# Fitting a nanobody to the pocket of a polyketide cyclase

How does a protein loop fill a greasy pocket while satisfying the polar groups around it? Our target, a polyketide cyclase from Streptomycetaceae, offers leucine, valine and methionine side chains bordered by asparagines, glutamates and a tyrosine. Burying nonpolar surface generally helps binding, but taking water away from a polar group is costly unless the binder supplies a new partner.

Every structure and every effect on binding described here is a computed prediction, not a measurement.

Target sequence: MWNHEVSAEGAVSVSAVWERYVDLATWPQWNPGTTKVELKGPFASGTEGVITNGYGEVPFTLTAVVDQQSFVMESPVNETVLLRTSCRVEAAGDGARITHRVELDGAGAEELGNQMGETLSKNLTDGVTTLSAAG

Starting nanobody: QVQLQESGGGLVQPGGSLRLSCAASGFTFSGYVSSWVRQAPGEGREWVSSINESLRTTWYADSVKGRFTIARDNVKNTLYLLMDSLKSDDTAVYYCAKTLVLMNYPGEPYWGQGTQVTVSS

Co-folded model of the target and the binder:
């Protein structure tokens, strides 16, 4: 398993950040490389969707949703490696703390993480920074 | 050391056909998305078609849908673009690319050197 987690705090409200999570049209603004996100149902555990970016489409499943708090989504990278992304927001002072985490799990996950880790870390940081600055 | 090398371009008349090839070497991980991208003179790069190597899902730009077919030979580790019903608007340098397409990773493609396709009467 390979994983990485980043956080940022800002003067945004928890509800404002949550609205950007559930409003799929906003994802290109804070999820680097994303051009479109579609969901085949409500923003709830078990719902499947597709993220479109530069040169492809990425199927995913929402595997956990806690309203106004967090969600988890999973997508296959190949037949042995799974990408799991967790996004959460919580009150911090008069604003919020946003925490995004990525995990690569399965055979080959550590090698892939070592190859991609610097870029993944930068992209996660950009995401939480953008969301925290939207006050 | 990863490498991509395109071949199969050339001069063809409108309505003609070509098959482009892209030989890949040095890649040790599966799950890449392989793509064809073209660039006409004086224009930016235009995505043409993609195939997910593991999931085998294919996508096409509207401008080529029904005329072009992307395919992959797993034994030869070679990507193909079969182009039928070619038009003058298809004139471009065609590049193959490989990238990982992940939810939090827009991908940095590995690029080939390109092969010229010219459609002219």
């Amino acid at each position: 398993m390979w994983n990485h987690e980043v956080s940022a705090e800002g003067a945004v409200s928890v509800s404002a950040v949550w609205e950007r999570y559930v409003d799929l049209a906003t994802w290109p603004q804070w999820n680097p490389g994303t051009t479109k996100v579609e969901l085949k149902g409500p923003f709830a555990s078990g719902t499947e969707g597709v993220i479109t970016n530069g040169y492809g489409e990425v199927p995913f499943t929402l595997t956990a949703v806690v309203d106004q708090q967090s969600f988890v989504m999973e997508s296959p990278v190949n037949e042995t490696v799974l990408l799991r992304t967790s996004c959460r927001v919580e009150a911090a002072g008069d604003g919020a703390r946003i925490t995004h985490r990525v995990e690569l799990d399965g055979a080959g996950a550590e090698e892939l993480g070592n190859q991609m880790g610097e870029t993944l870390s930068k992209n996660l940081t950009d995401g939480v920074t953008t969301l925290s600055a939207a006050g | 050391q990863v490498q991509l090398q395109e071949s199969g371009g050339g001069l063809v008349q409108p309505g003609g056909s070509l098959r482009l090839s892209c030989a890949a070497s040095g890649f040790t991980f599966s799950g890449y998305v392989s793509s064809w991208v073209r660039q006409a003179p004086g224009e930016g790069r235009e995505w043409v078609s993609s195939i997910n190597e593991s999931l085998r899902t294919t996508w096409y730009a509207d401008s080529v849908k029904g005329r072009f077919t992307i395919a992959r030979d797993n034994v030869k580790n070679t990507l193909y673009l079969l182009m039928d019903s070619l038009k003058s608007d298809d004139t471009a340098v065609y590049y193959c690319a490989k990238t990982l397409v992940l939810m939090n990773y827009p991908g940095e493609p590995y690029w080939g050197q390109g092969t010229q396709v010219t459609v002219s009467s």

Numbering is sequential along each chain, without an antibody scheme. The binder's CDR3 loop reaches into the pocket, while CDR1 and CDR2 meet the rim. Each round modifies the running best, initially the starting nanobody.

## The rim and the pocket

Round 1 makes the change S54W in CDR2, where the serine rests against the target's Asn78. Does it compromise binding?

Result: It doesn't; it strengthens predicted binding. The tryptophan keeps that contact and also reaches the target's Glu79, probably because its broad ring covers more of the rim. Elsewhere, binder Val33 meets target Tyr55, and binder Tyr110 gains a hydrogen bond to target Gln115. S54W is carried forward.

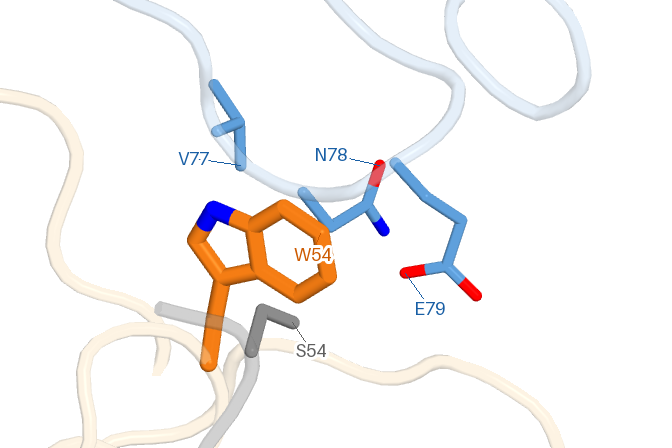
S54W, with the old side chain in gray, the new one in orange, and target Val77, Asn78 and Glu79 in blue. Each close-up shows one of several predicted models, with close polar atoms joined by dashes; the discussion ignores those that don't recur across predictions.

Round 2 combines F29H in CDR1, W59T in CDR2 and M103F in CDR3. Binder Phe29 touches target Val77, Asn78, Val81 and Leu112, and binder Trp59 covers target Gly56 and Glu57. Binder Met103 sits among target Ile51, Phe60, Met73, Ser75 and Leu83, its backbone hydrogen-bonded to Asn53. How does this variant bind compared with the running best?

Result: It is predicted to bind more weakly. The histidine and threonine only graze the target. The new phenylalanine reaches target Trp27 but loses Phe60, Ser75 and the bond to Asn53. Any of these losses could contribute.

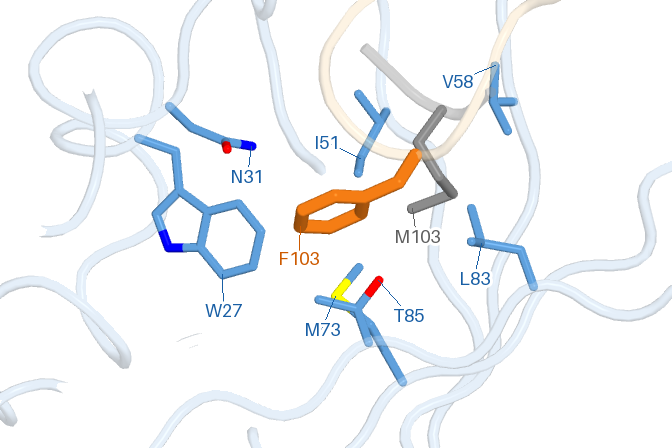
M103F among target Trp27, Ile51, Met73 and Leu83.

Round 3 tries S50F at a CDR2 serine with no consistent target contact. Does it affect binding?

Result: It seems to: predicted binding weakens. The ring meets target Tyr55, but binder Phe29 and the Ser30 backbone lose contacts with target Asn78, and binder Trp59 leaves target Gly56. In this setting, the local gain may cost too much elsewhere.

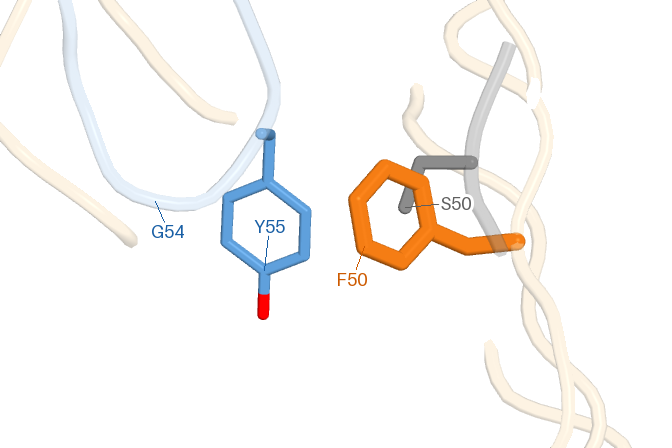
S50F beside target Gly54 and Tyr55.

## The tip of CDR3

Round 4 makes Y105F, removing the hydroxyl from a ring that lies against target Leu120 and Asn123. Would the complex be more or less stable?

Result: About equally stable, as modelled. The phenylalanine adds contacts with target Val102 and Leu124 without a clear benefit. The hydroxyl appears dispensable, but the change is not kept.

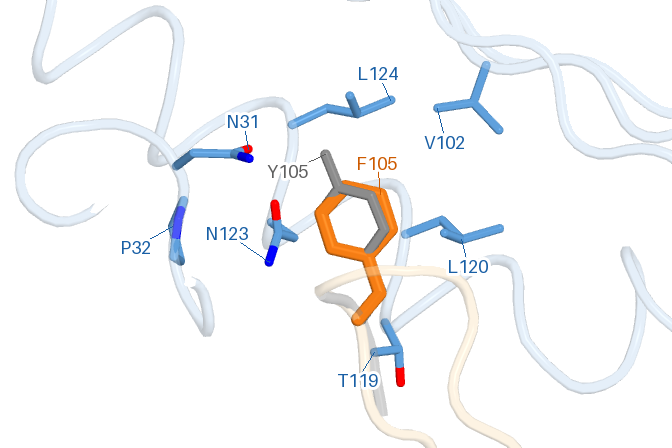
Y105F near target Val102, Leu120, Asn123 and Leu124.

Round 5 tries N104Q. The binder's asparagine hydrogen-bonds to target Asn31 and the Pro32 backbone, and touches Gly33 and Thr34. Does a longer amide compromise binding?

Result: No, predicted binding is intact, though no better, so the running best stands. Glutamine keeps the bond to target Asn31 but loses that to Pro32, and binder Trp59 slips off target Glu57. Retaining an amide probably preserves enough of the polar fit.

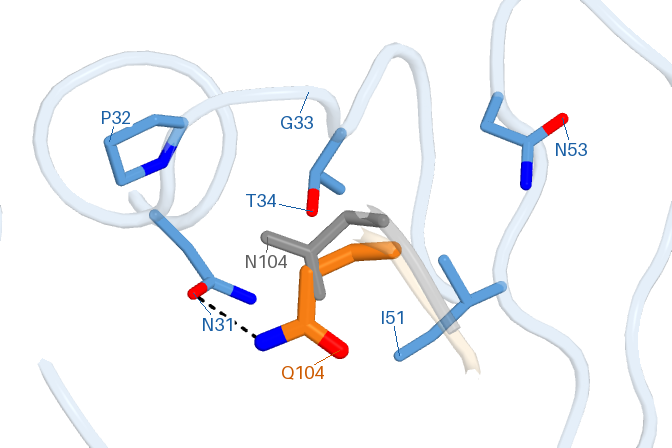
N104Q beside target Asn31, Pro32, Gly33 and Thr34.

## Polar contacts in CDR1 and CDR3

Round 6 makes S30L in CDR1. The serine hydrogen-bonds to target Asn78 and Glu79 through its side chain, and to Asn78 through its backbone. How does the leucine variant compare with the running best?

Result: It is predicted to bind far more weakly. The binder cannot be placed reliably, so its new contacts are unknown. A plausible cause is that leucine's side chain offers no hydrogen bonds to this polar patch.

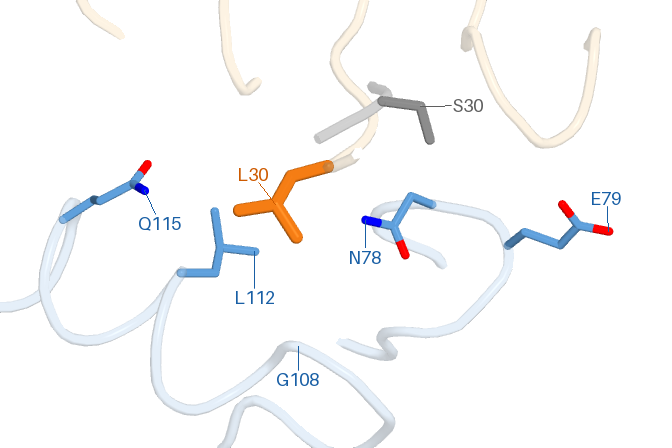
S30L with target Asn78, Glu79 and Leu112.

Round 7 makes S30R, replacing the same partner of target Asn78 and Glu79 with a positive charge. Does this affect binding?

Result: It seems to: modelled binding weakens. Arginine forms a salt bridge with target Glu79 but gives up the bonds to Asn78. Binder Phe29 also leaves that asparagine, and binder Tyr110 loses target Gln115. The charge pair apparently cannot replace the serine's close fit.

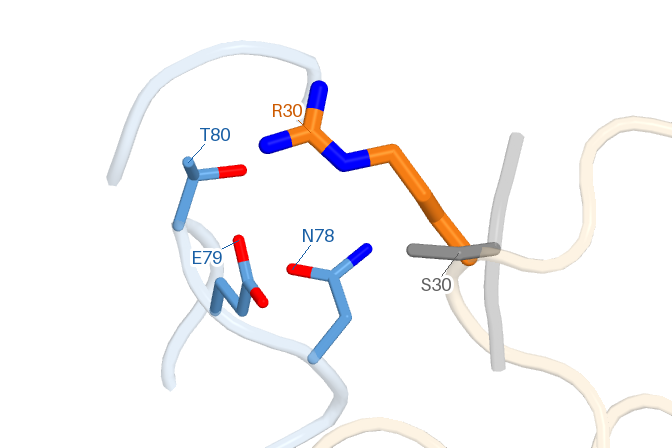
S30R near target Asn78, Glu79 and Thr80.

Round 8 combines L100P, N104F and G107A in CDR3. The leucine touches target Leu112, Gln115 and Met116, the asparagine bonds to target Asn31 and Pro32, and the glycine brushes target Met116 and Thr119. Would the complex be more or less stable?

Result: Far less stable, by prediction, with no dependable binding arrangement. Proline restricts the backbone, phenylalanine removes an amide, and alanine reduces flexibility. We cannot separate their effects.

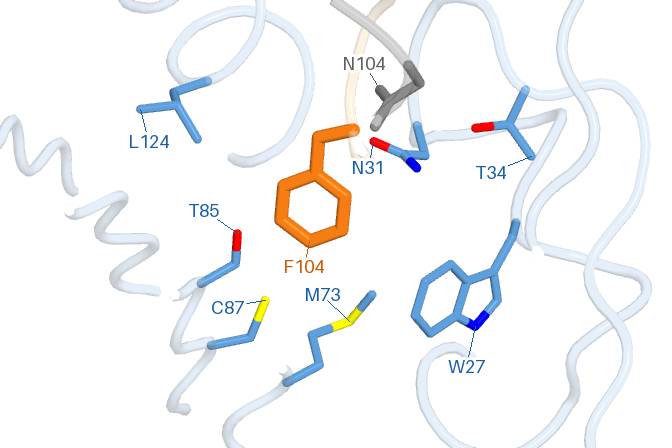
N104F with target Trp27, Asn31, Thr34 and Thr85.

Round 9 makes S30G, removing the CDR1 side chain that bonds to target Asn78 and Glu79. Does this compromise binding?

Result: Yes, predicted binding is severely compromised, and the binder's position becomes uncertain. Glycine adds no bulk, so crowding cannot explain all the results here. Together with leucine and arginine, it suggests that this position needs a small polar side chain.

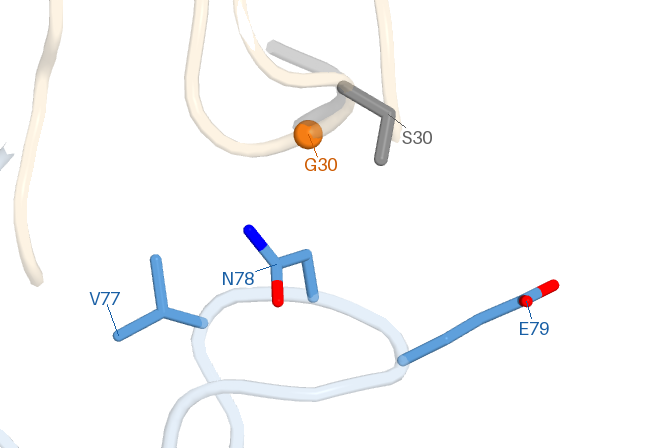
S30G beside target Val77, Asn78 and Glu79.

Round 10 tries N104Y, putting a ring in place of the CDR3 amide that bonds to target Asn31 and Pro32. How does it bind compared with the running best?

Result: More weakly, in the prediction. Tyrosine touches target Asn31, Thr85, Val102, Asn123 and Leu124, and its backbone bonds to Asn123, but the amide's bonds are gone. Binder Met103 trades target Leu83 for Trp27, and some rim contacts disappear. Extra packing seems a poor exchange for the polar fit.

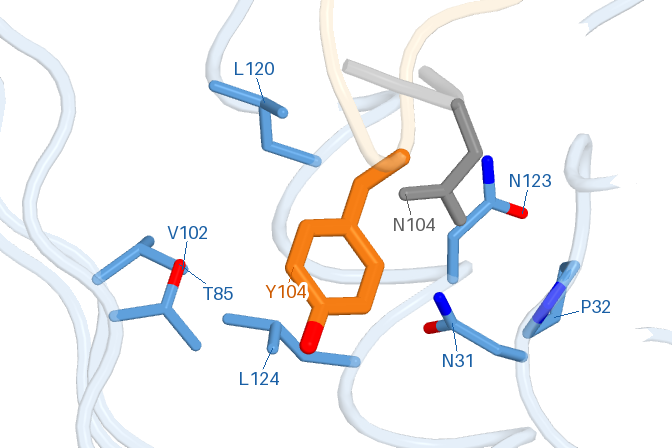
N104Y among target Asn31, Thr85, Val102, Asn123 and Leu124.

## The helical wall

Round 11 makes L102Y in CDR3, where the leucine nestles among target Val77, Leu104, Leu112, Met116 and Leu120. Would the complex be more or less stable?

Result: Much less stable, as computed, and no trustworthy placement emerges. This nonpolar hollow probably has neither room for the ring nor a partner for its hydroxyl.

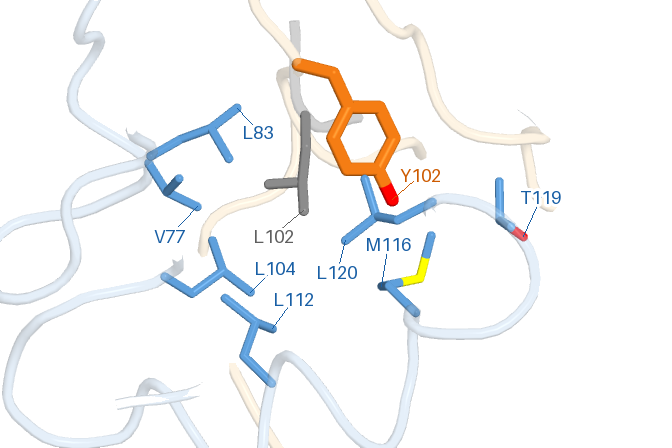
L102Y with target Val77, Leu104, Leu112, Met116 and Leu120.

Round 12 tries L100M, at the CDR3 leucine lying along target Leu112, Gln115 and Met116. Does it affect binding?

Result: It seems to: predicted binding weakens sharply. There is no reliable complex to inspect, and the contacts do not explain so large an effect from exchanging similar nonpolar residues.

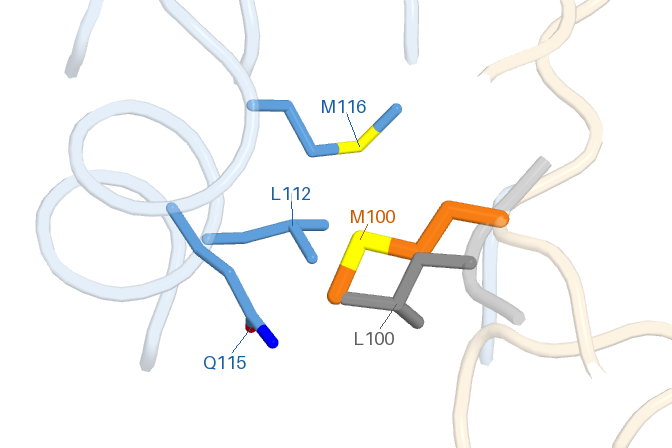
L100M beside target Leu112, Gln115 and Met116.

Round 13 makes Y110H, at the CDR3 tyrosine that hydrogen-bonds to target Gln115. Does it compromise binding?

Result: Yes, predicted binding is compromised. Histidine finds no lasting contact, perhaps because it is shorter. CDR1 also loses contacts with target Asn78 and Leu112. A new bond from binder Trp59 to target Glu57, and packing of binder Tyr105 against target Val102, apparently do not compensate.

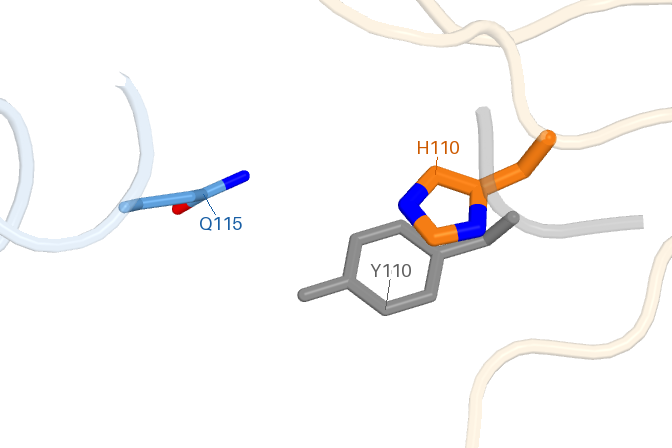
Y110H near target Gln115.

Round 14 combines F29R and G31Y in CDR1 with L102V in CDR3. The phenylalanine touches target Val77, Asn78, Val81 and Leu112, the glycine skims target Val77 and Asn78, and the leucine fills the hollow by target Met116. How does this variant compare with the running best?

Result: It is expected to bind far more weakly, and its placement is unresolved. A charge on nonpolar surface, crowding at the rim or an underfilled hollow could each be responsible.

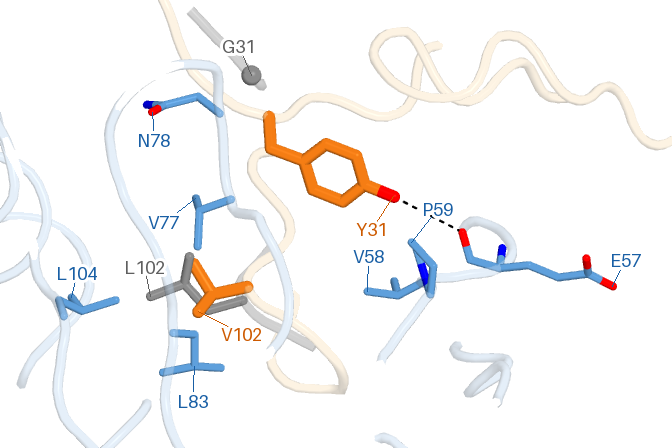
L102V and G31Y with target Val58, Val77, Asn78, Leu83 and Leu104.

## Around the target's Tyr55

Round 15 combines L100M, Y105F and P106I in CDR3. The leucine touches target Leu112, Gln115 and Met116, the tyrosine meets target Leu120 and Asn123, and the proline rests on target Tyr55. Do these changes affect binding?

Result: They seem to: predicted binding improves, and all three are carried forward. Methionine and isoleucine keep their predecessors' partners, while phenylalanine adds target Leu83, Val102 and Leu124. The gain comes despite lost hydrogen bonds from the binder's Ser30 backbone and Tyr110.

Recall that L100M alone is strongly unfavorable and Y105F alone is neutral. Replacing proline may let the loop settle differently, but P106I is never tested alone, so the credit belongs to the combination.

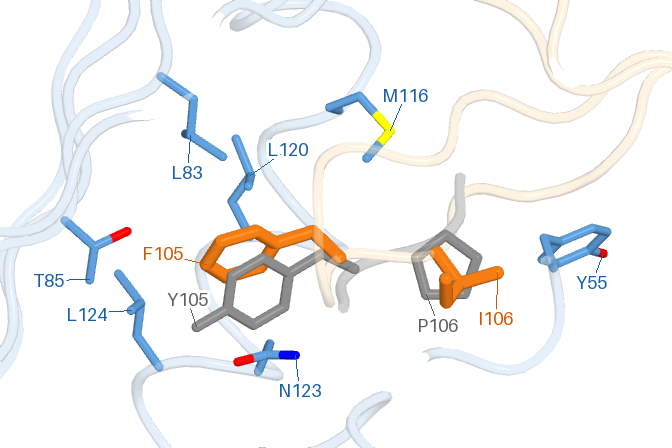
Y105F and P106I with target Tyr55, Leu83, Leu120, Asn123 and Leu124.

Round 16 makes S50F in the new running best, where this CDR2 serine just grazes target Tyr55. Would the complex be more or less stable?

Result: More stable, as modelled, and S50F is kept. The ring lies against target Tyr55, and binder Trp54 gains a hydrogen bond to the backbone of target Pro76, although binder Trp59 again leaves target Gly56. The outcome reverses that of round 3, suggesting that the altered CDR3 lets the interface accommodate the ring.

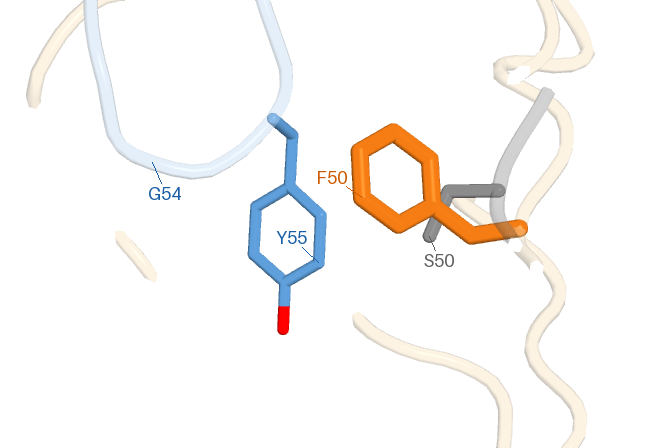
S50F next to target Gly54 and Tyr55.

Round 17 combines W54T in CDR2 with T99M and M103Y in CDR3. The tryptophan bonds to target Pro76 and covers Val77, Asn78 and Glu79. The threonine touches target Tyr55, and binder Met103 sits among target Ile51, Phe60, Met73 and Ser75. Do these changes compromise binding?

Result: Yes, predicted binding is greatly compromised. Binder Thr54 only brushes target Val77, while binder Met99 stays on target Tyr55. Binder Tyr103 exchanges target Phe60 and Ser75 for Val58 and Leu83, and binder Leu55 picks up target Gly56. Lost rim coverage and a poorer pocket fit are both plausible causes, though neither is isolated.

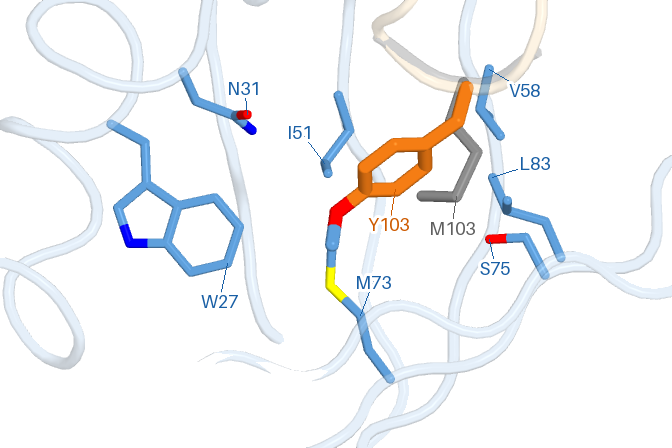
M103Y among target Ile51, Val58, Met73 and Leu83.

## The whole interface

The overall best is the design from round 16, carrying S50F, S54W, L100M, Y105F and P106I. Its interface is modelled with confidence, and it is predicted to bind far better than the start.

Final sequence: QVQLQESGGGLVQPGGSLRLSCAASGFTFSGYVSSWVRQAPGEGREWVSFINEWLRTTWYADSVKGRFTIARDNVKNTLYLLMDSLKSDDTAVYYCAKTMVLMNFIGEPYWGQGTQVTVSS

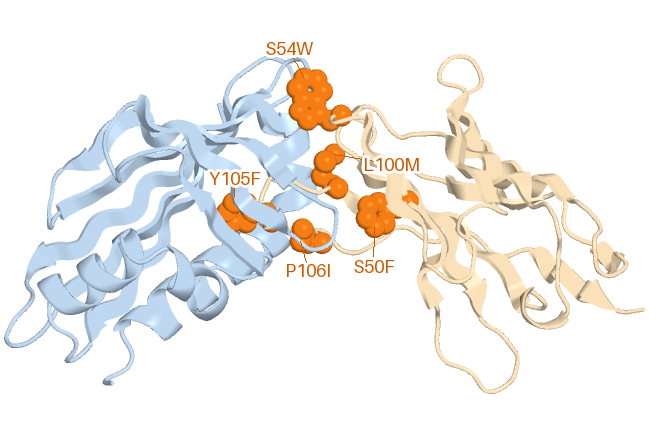
The final complex, with the target in pale blue, the binder in pale orange, and side chains that differ from the start as orange spheres.

So what does this target want from a binder? In the pocket and along the helical wall, the predictions favor a fitted, nonpolar CDR3, with binder Met100, Leu102, Met103 and Phe105. Among them, binder position 104 does best with an amide, asparagine or glutamine, that can bond to target Asn31.

At the rim, they favor a small polar serine at binder position 30 and a broad tryptophan at 54, both near target Glu79. The best design also retains binder Phe29 against target Leu112, keeps binder Tyr110, and sets binder Phe50 and Ile106 against target Tyr55.

They disfavor replacing binder Ser30 with a nonpolar, long charged or absent side chain, putting tyrosine at binder position 102 or 104, and shortening binder Tyr110 to histidine. They favor L100M and S50F only alongside the other changes, so each needs to be judged in the sequence where it will be used.